# Tuning a nanobody against the SPOC domain of Msx2-interacting protein

The target is the SPOC domain of mouse Msx2-interacting protein.

Target sequence: MVQLLKKYPIVWQGLLALKNDTAAVQLHFVSGNNVLAHRSLPLSEGGPPLRIAQRMRLEASQLEGVARRMTVETDYCLLLALPCGRDQEDVVSQTESLKAAFITYLQAKQAAGIINVPNPGSNQPAYVLQIFPPCEFSESHLSRLAPDLLASISNISPHLMIVIASV

Starting nanobody, numbered sequentially rather than by an antibody scheme: QLQLVESGGGLVQAGGSMRLSCAASGTDYIFSMGWHRQAPGKQRELVARIRLEFTYYDDSVKGRFTISRDNTKNTVYLQMNSLKVEDTAVYYCAAEALPINSLFVFNEYWGQGTQVTVSS

This is the structural model for those sequences.
Amino acid sequence: MVQLLKKYPIVWQGLLALKNDTAAVQLHFVSGNNVLAHRSLPLSEGGPPLRIAQRMRLEASQLEGVARRMTVETDYCLLLALPCGRDQEDVVSQTESLKAAFITYLQAKQAAGIINVPNPGSNQPAYVLQIFPPCEFSESHLSRLAPDLLASISNISPHLMIVIASV
Amino acid sequence: QLQLVESGGGLVQAGGSMRLSCAASGTDYIFSMGWHRQAPGKQRELVARIRLEFTYYDDSVKGRFTISRDNTKNTVYLQMNSLKVEDTAVYYCAAEALPINSLFVFNEYWGQGTQVTVSS
Repeated sequence: MVQLLKKYPIVWQGLLALKNDTAAVQLHFVSGNNVLAHRSLPLSEGGPPLRIAQRMRLEASQLEGVARRMTVETDYCLLLALPCGRDQEDVVSQTESLKAAFITYLQAKQAAGIINVPNPGSNQPAYVLQIFPPCEFSESHLSRLAPDLLASISNISPHLMIVIASV
Repeated sequence: QLQLVESGGGLVQAGGSMRLSCAASGTDYIFSMGWHRQAPGKQRELVARIRLEFTYYDDSVKGRFTISRDNTKNTVYLQMNSLKVEDTAVYYCAAEALPINSLFVFNEYWGQGTQVTVSS
């Protein structure tokens, strides 16, 4: 696990939110341009959670567009979200919240979650986060880009795949 | 466990410079290191933070303060230039780290603080 952190470093820790539920996650950088994570994710302590407010259907035309963007290394940032906590009991609780409130929900809706992020001090969207539950699309990309990471977590920890792009 | 020891504080005249250091000791995987400050009667606020190669600065210190890290010594520095009286505060080193045997548990660690006093 320690060597995996060198290869897939944690770039962010905080709360995801969906409706009235939250889950604490750590975001591992997998591929692409990690500057997009630095510019789009909240930087201050005690900042707002990352709130999923919209959905994107997991259908071929939508997924093809996401995949096409991911062919240009500077145009996207691929992250893996894993549950975390302040102690082992909290990790278990956060894991169950991520499974029940996020993964099961998005899978049932056959959708990715969407977060639009404005530039600081602006109302104009600058970045979009597309948040995928375990599905054929996300597992295929993770299997290609981070097979060692996916193998280490697939039976132990639920996960989300996050794609960040400029608008 | 991670221990943080600050050094380099003291008294300086407005317009002057000062460099703070924070040495981390322990076995934890360090996710981030940074500096907070607390002026009398105010809440503790984040001043600067470094995560990987990326730095963050509070707007009040941008262009005047520089955070840097020496990974070989697990030491973070805060170079403070063009100091103002309103920079007077106790400066705390902080780190977010994961125990090597519990890589999903995030712990927050704090130093004891070092006083910085900027006189007019």

All structures and outcomes here are computed predictions, not measurements, and real binding may differ.

## 1. E96G

The binder's E96, in CDR3, sits near another negative charge, the target's E45. Does E96G raise binding?

Prediction: It doesn't; binding is about flat, and the starting design remains the parent, the best design so far.

G96 makes no lasting target contact. Any relief from repulsion may be offset by other shifts, including loss of the hydrogen bond from binder R49 to the backbone of target L43.

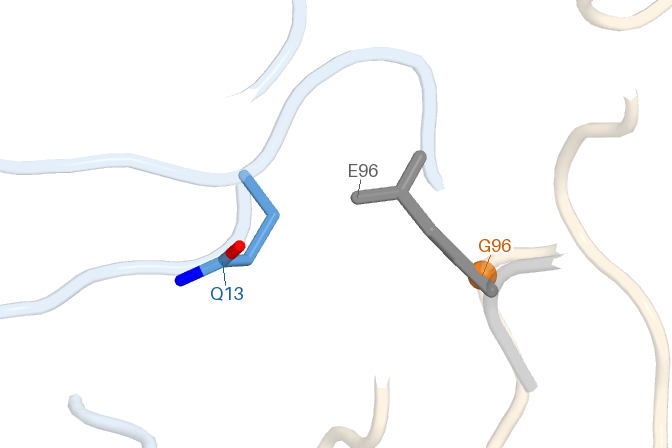
E96G near target Q13, with the old side chain gray, the new one orange and target residues blue. Throughout, dashed lines are the polar contacts of just the one model drawn; the text counts only contacts that most of the models share.

## 2. Y29F, R51N and V105G

The binder's Y29 (CDR1) rests on target L5, its R51 (CDR2) grazes target V11 and W12, and its V105 (CDR3) lies against target R86 and D87. Do Y29F, R51N and V105G damage the interface?

Prediction: Yes, binding likely suffers badly. The parent stays.

The mutant cannot be placed reliably on the target, so its contacts are unknown. Glycine may loosen CDR3, but any of the replacements could be responsible.

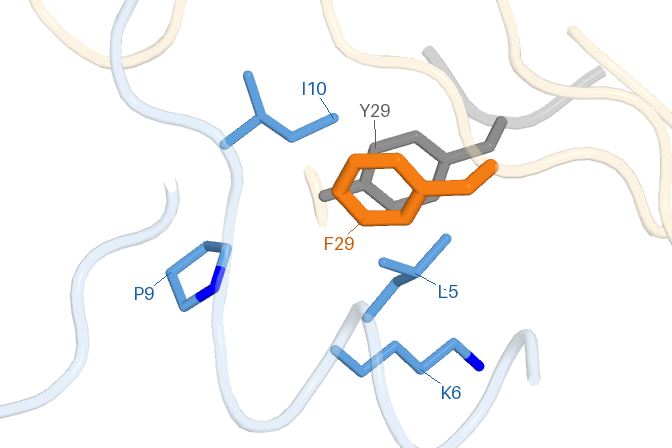
Y29F with target L5, K6, P9 and I10.

## 3. Y56W

In CDR2, the binder's Y56 leans on target L43. Should Y56W be a priority when choosing binders to make?

Prediction: Yes, though binding rises only slightly. This mutant becomes the parent.

W56 meets the same leucine. Its broader ring may cover that hydrophobic side chain a little better.

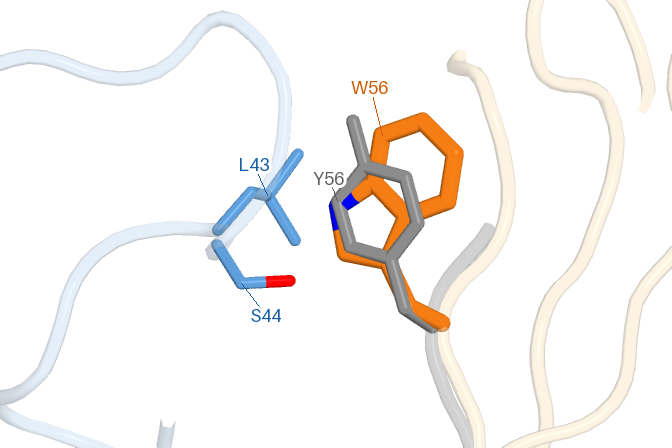
Y56W beside target L43 and S44.

## 4. E96G with W56 in place

In the new parent, the binder's E96 has no persistent target contact. What does E96G do to affinity now?

Prediction: It reduces it, so E96 stays.

G96 has no steady partner either, while binder F31 loses its packing against target V11, W12 and Q13. Local contacts don't explain the drop, but a replacement that is harmless in one parent can evidently cost something in another.

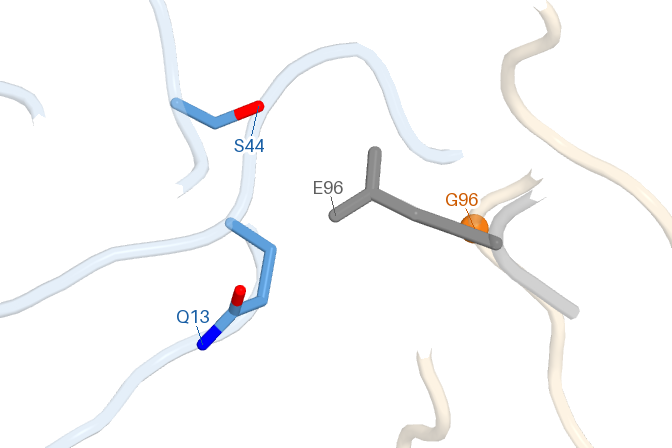
E96G with target Q13 and S44.

## 5. T55A, E96Y and V105I

The binder's T55 (CDR2) brushes target H38, its E96 has no steady partner, and its V105 touches target D87. Would T55A, E96Y and V105I be a gain or a loss for binding?

Prediction: Neither one, and the parent is kept.

Y96 reaches target E45, I105 adds target Q88, and A55 still only brushes target H38. Binder S102 loses its hydrogen bond to target Q88, so gains and losses may cancel.

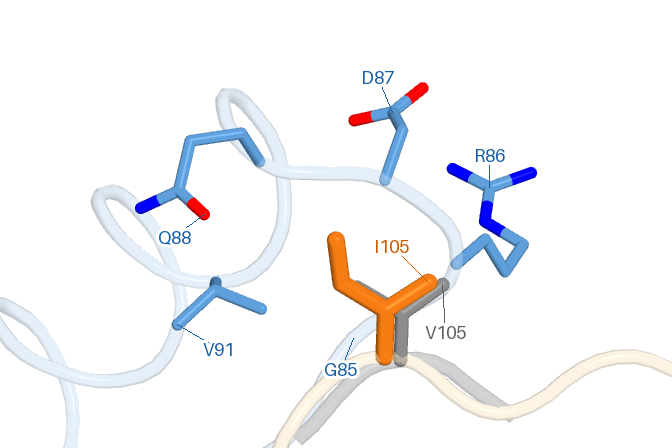
V105I among target G85, R86, D87, Q88 and V91.

## 6. F31D

The binder's F31, in CDR1, lies across target I10, V11, W12 and Q13. Does F31D strengthen binding?

Prediction: It doesn't; it weakens it. F31 stays.

D31 only skims target I10. A short, charged side chain is probably a poor substitute for a ring that covers the start of this target strand.

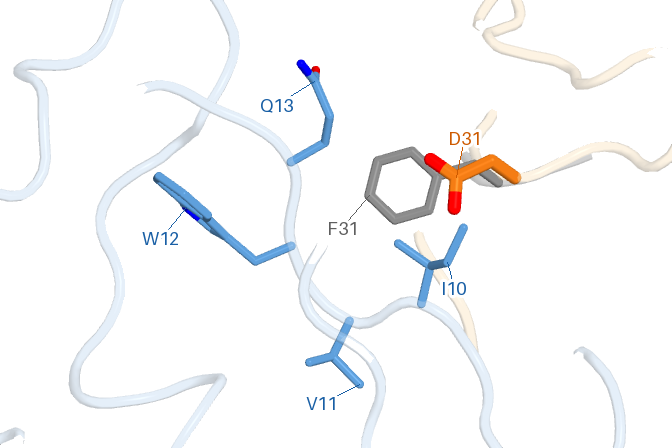
F31D against target I10, V11, W12 and Q13.

## 7. E53N

The binder's E53, in CDR2, makes only glancing contact with target N34 in this parent. Does E53N harm the interface?

Prediction: Yes, binding likely suffers, and E53 is retained.

N53 finds no stable partner. Glutamate hydrogen-bonds to target N34 in the starting design, so its reach or charge may matter, though such a light contact explains little.

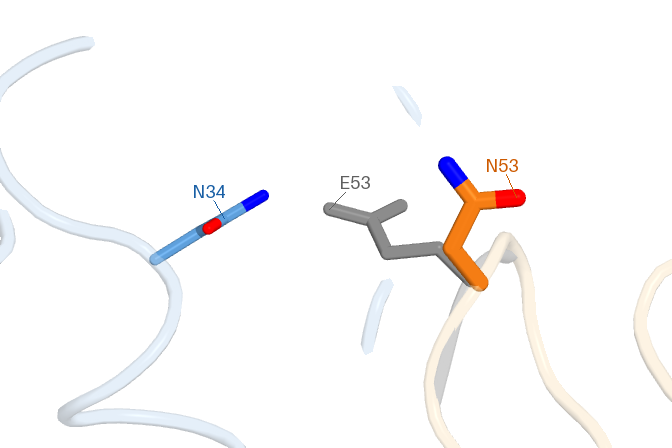
E53N next to target N34.

## 8. V105I

The binder's V105 sits against D87 in a target loop. Is V105I alone worth prioritizing?

Prediction: No, binding falls. The parent is unchanged.

I105 touches target D87 and Q88, but binder S102 loses its hydrogen bond to that glutamine, and binder W56 comes off target L43. The added bulk may disturb more than it contributes.

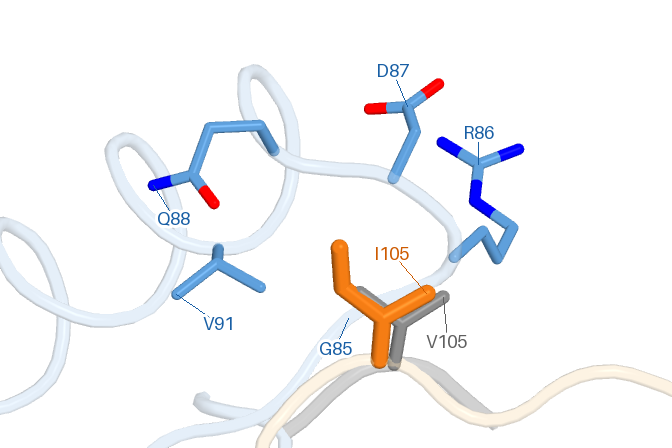
V105I with target G85 through Q88 and V91.

## 9. N101G, V105I and E108R

In CDR3, the binder's N101 has no regular contact, its V105 touches target D87, and its E108 sits near the like charge of target E45. What do N101G, V105I and E108R do to affinity?

Prediction: They raise it, and all three pass into the new parent.

R108 forms a salt bridge with target E45, I105 adds target Q88, and G101 remains unengaged. Turning repulsion into attraction is a plausible reason, especially as V105I alone hurts, but this mutant cannot separate E108R from N101G.

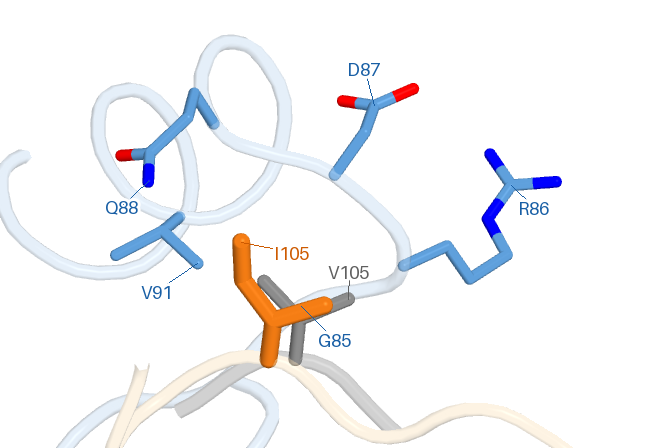
V105I alongside target R86, D87 and Q88.

## 10. R49K

The binder's R49, in CDR2, hydrogen-bonds to the backbone of target L43 and S44, rests on that leucine, and forms a salt bridge with target E45. Is R49K a gain or a loss for binding?

Prediction: A loss, so R49 stays.

K49 keeps the salt bridge and lies against target L43 and E45, but the backbone hydrogen bonds disappear. Charge alone seems insufficient: arginine's branched tip can donate hydrogen bonds over a wider span than lysine's amine.

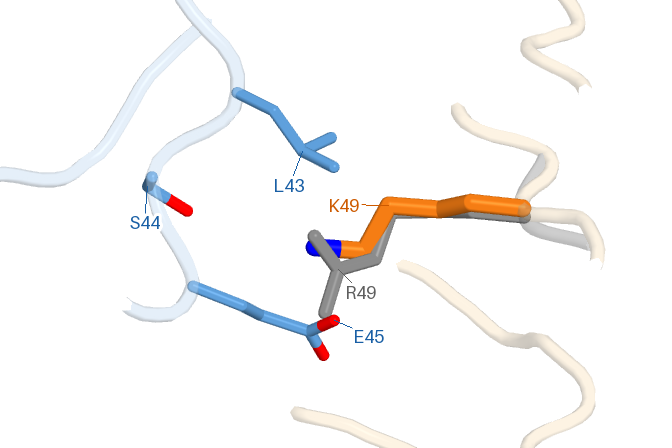
R49K with target L43, S44 and E45.

## 11. L52N, P99I and F104M

The binder's L52 (CDR2) touches target P9. In its CDR3, P99 has no steady contact, and F104 nestles among target L82, V91, I156 and S157. Do L52N, P99I and F104M raise binding?

Prediction: They do, and this mutant becomes the parent.

N52 stays on target P9 and adds a hydrogen bond to the backbone of target I10. M104 meets target P83, V91 and S157, preserving a backbone hydrogen bond with target G85, while I99 has no lasting partner. The new polar contact and methionine's flexibility may both help, but neither is tested alone.

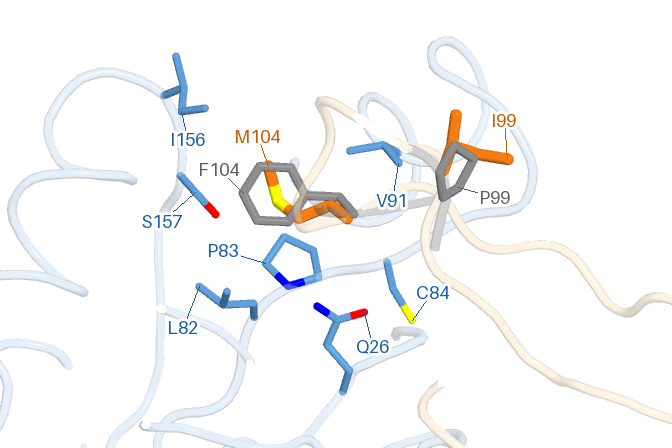
F104M and P99I, with target L82, P83, V91, I156 and S157.

## 12. W56Y, M104F and N107R

The binder's W56 covers target L43 and S44, its M104 meets target P83, V91 and S157, and its N107 (CDR3) grazes target R86. Do W56Y, M104F and N107R damage the interface?

Prediction: Yes, binding likely suffers. The parent stands.

Y56 keeps the same partners, F104 regains its earlier ones, and R107 hydrogen-bonds to the backbone of target R86. Giving up tryptophan's small advantage may contribute, but the contacts identify no clear culprit.

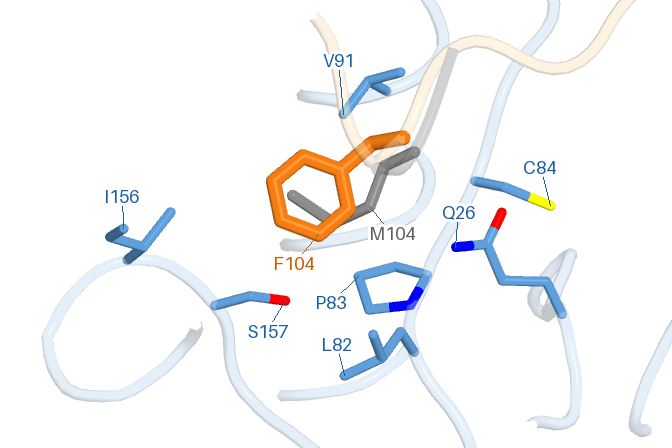
M104F among target L82, P83, V91, I156 and S157.

## 13. W56F, L98F and I105G

The binder's W56 lies on target L43 and S44, its L98 (CDR3) on target L5 and I10, and its I105 on target D87 and Q88. Should a mutant with W56F, L98F and I105G be prioritized?

Prediction: No, binding falls sharply, and none is carried forward.

No trustworthy bound arrangement emerges. Mutant 2 also has glycine at binder position 105, which suggests that this loop needs a side chain there, although both mutants carry other replacements.

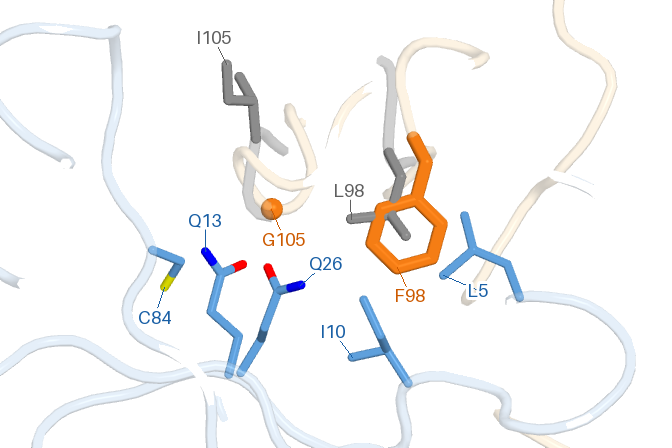
I105G and L98F, with the parent overlaid on the mutant's pose, near target L5, I10, Q13, Q26 and C84.

## 14. N52Y, I105K and F106N

The binder's N52 engages target P9 and I10, and its I105 meets target D87 and Q88. Its F106 (CDR3) spans target Q13, C84, G85 and R86. What do N52Y, I105K and F106N do to affinity?

Prediction: They reduce it greatly. The parent stays.

Y52 trades the hydrogen bond to target I10 for one to target N34, and K105 keeps isoleucine's partners. N106 hydrogen-bonds to target Q13 and retains a backbone bond with target G85, but the ring's packing is gone. That loss is a reasonable suspect, though it is not isolated.

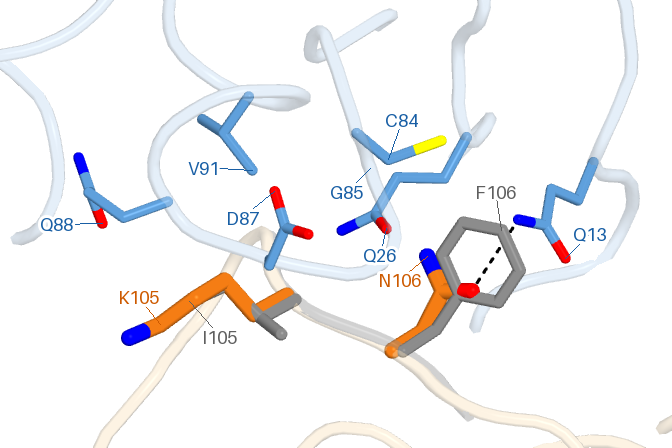
F106N and I105K with target Q13, C84, G85, D87 and Q88.

## 15. N52L, W56Y and R108D

The binder's N52 bonds to the backbone of target I10, its W56 covers target L43 and S44, and its R108 pairs with target E45. Would N52L, W56Y and R108D be a gain or a loss for binding?

Prediction: A large loss, so the parent is kept.

L52 retains only target P9, and Y56 only target L43. D108 forms a salt bridge with target R86 instead, which apparently cannot make up for the combined losses around target I10, S44 and E45.

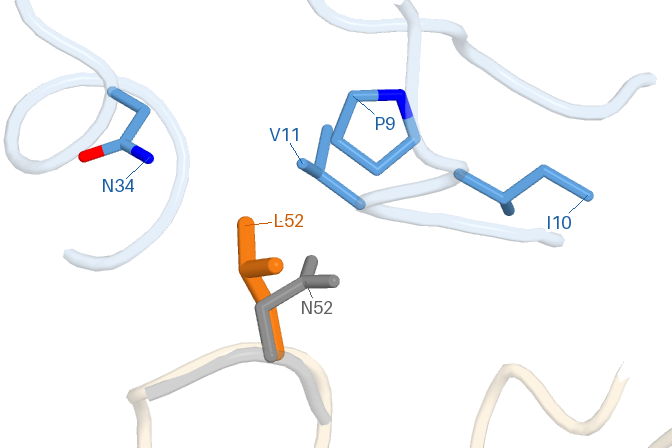
N52L with target P9, I10, V11 and N34.

## 16. F31I, N52Y and F54H

The binder's F31 touches target I10 and Q13, and its N52 engages target P9 and I10. Its F54 (CDR2) rests on a target helix at N34, V35 and H38. Do F31I, N52Y and F54H improve binding?

Prediction: They don't; binding is roughly level, and the parent remains.

I31 keeps the same partners. Y52 loses the backbone bond but spreads over target P9, V11 and N34, while H54 gives up target V35 and hydrogen-bonds to target N34. These exchanges may balance out.

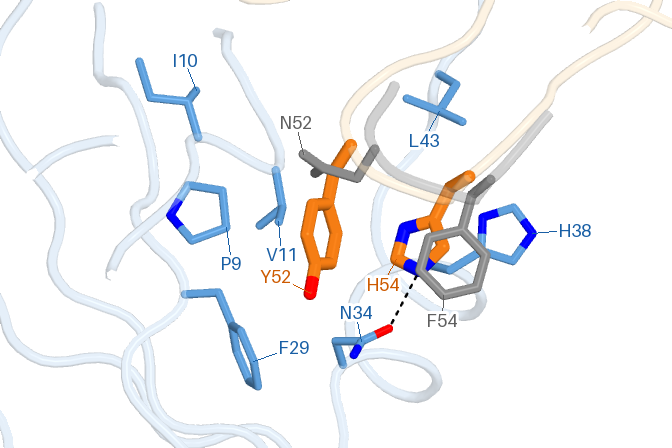
F54H and N52Y with target P9, I10, V11, N34 and H38.

## 17. M104L

The binder's M104 fits among target P83, V91 and S157. Does M104L hurt the interface?

Prediction: Probably, though the decline is uncertain. M104 stays.

L104 keeps target V91 and the backbone bond with target G85, but touches target L82 in place of P83 and S157. Branched leucine may fit this site less comfortably than the longer, more flexible methionine.

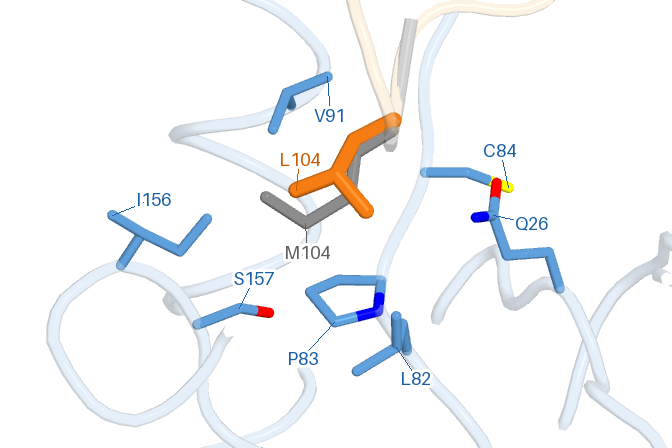
M104L among target L82, P83, V91 and S157.

## 18. F31Y

The binder's F31 rests against target I10 and Q13. Does F31Y deserve priority?

Prediction: No, binding falls, and F31 is kept.

Y31 adds packing with target V11 and W12 and a hydrogen bond to the backbone of target Q13. However, binder L98 leaves target I10, and binder F106 leaves target C84. Accommodating the hydroxyl may unsettle these CDR3 contacts.

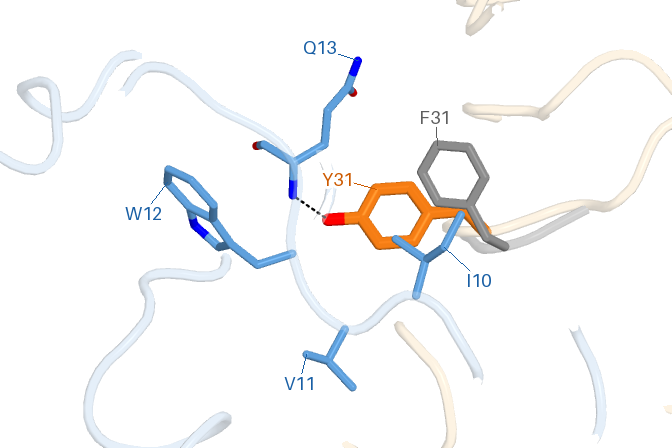
F31Y against target I10, V11, W12 and Q13.

## 19. R51N, N52F and W56Y

The binder's R51 bonds to the backbone of target V11 and lies against target V11 and L43. Its N52 engages target P9 and I10, and its W56 covers target L43 and S44. What do R51N, N52F and W56Y do to affinity?

Prediction: They reduce it steeply. The parent stays.

N51 holds target V11 but not L43, F52 touches target P9, V11 and N34 without bonding to I10, and Y56 loses target S44. Together they probably weaken CDR2's hold on the target's L43 to E45 loop.

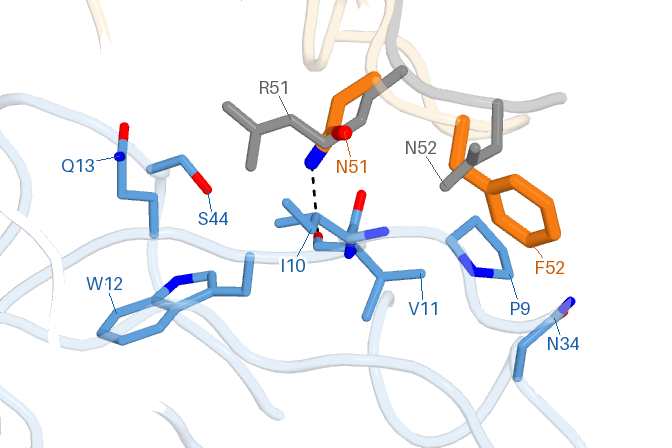
R51N and N52F with target P9, I10, V11, N34 and S44.

## What this target wants from a binder

The best design is mutant 11, which carries L52N, Y56W, P99I, N101G, F104M, V105I and E108R. It is predicted to bind far better than the starting design, with a confidently modelled interface.

Final sequence: QLQLVESGGGLVQAGGSMRLSCAASGTDYIFSMGWHRQAPGKQRELVARIRNEFTWYDDSVKGRFTISRDNTKNTVYLQMNSLKVEDTAVYYCAAEALIIGSLMIFNRYWGQGTQVTVSS

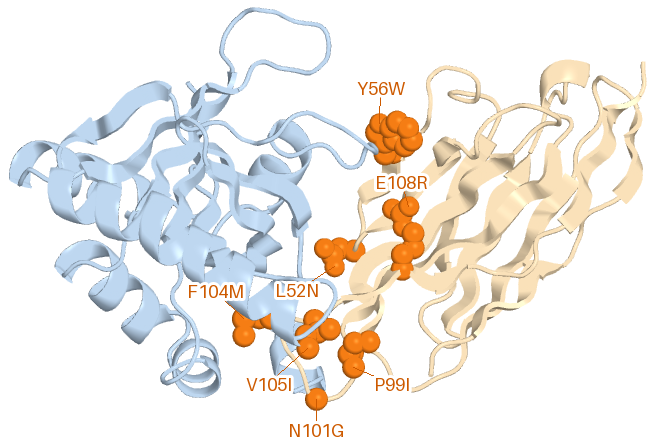
The final complex, with the target pale blue, the binder pale orange and side chains that differ from the start as orange spheres.

Around the target's L43 to E45 loop, the predictions favor positive charge and broad packing. The binder does better with arginine than lysine at 49, and slightly better with tryptophan than tyrosine at 56. Its R51 and R108 also engage this loop, though their support comes from combined replacements.

Along target P9 to Q13, the predictions favor a nonpolar side chain at binder position 31: phenylalanine beats aspartate and tyrosine, and isoleucine is tolerated in combination. The best design also uses N52 to reach the target backbone, while its E53 and F54 meet the helix at target N34. Shortening E53 to asparagine is disfavored.

Against target P83 to V91, the favored CDR3 pairs its backbone with target G85 and presents hydrophobic M104, I105 and F106, although isoleucine is no improvement by itself. Glycine at binder position 105, asparagine at 51 or 106, and aspartate at 108 appear only in combinations predicted to be far worse, so they are sensible to avoid.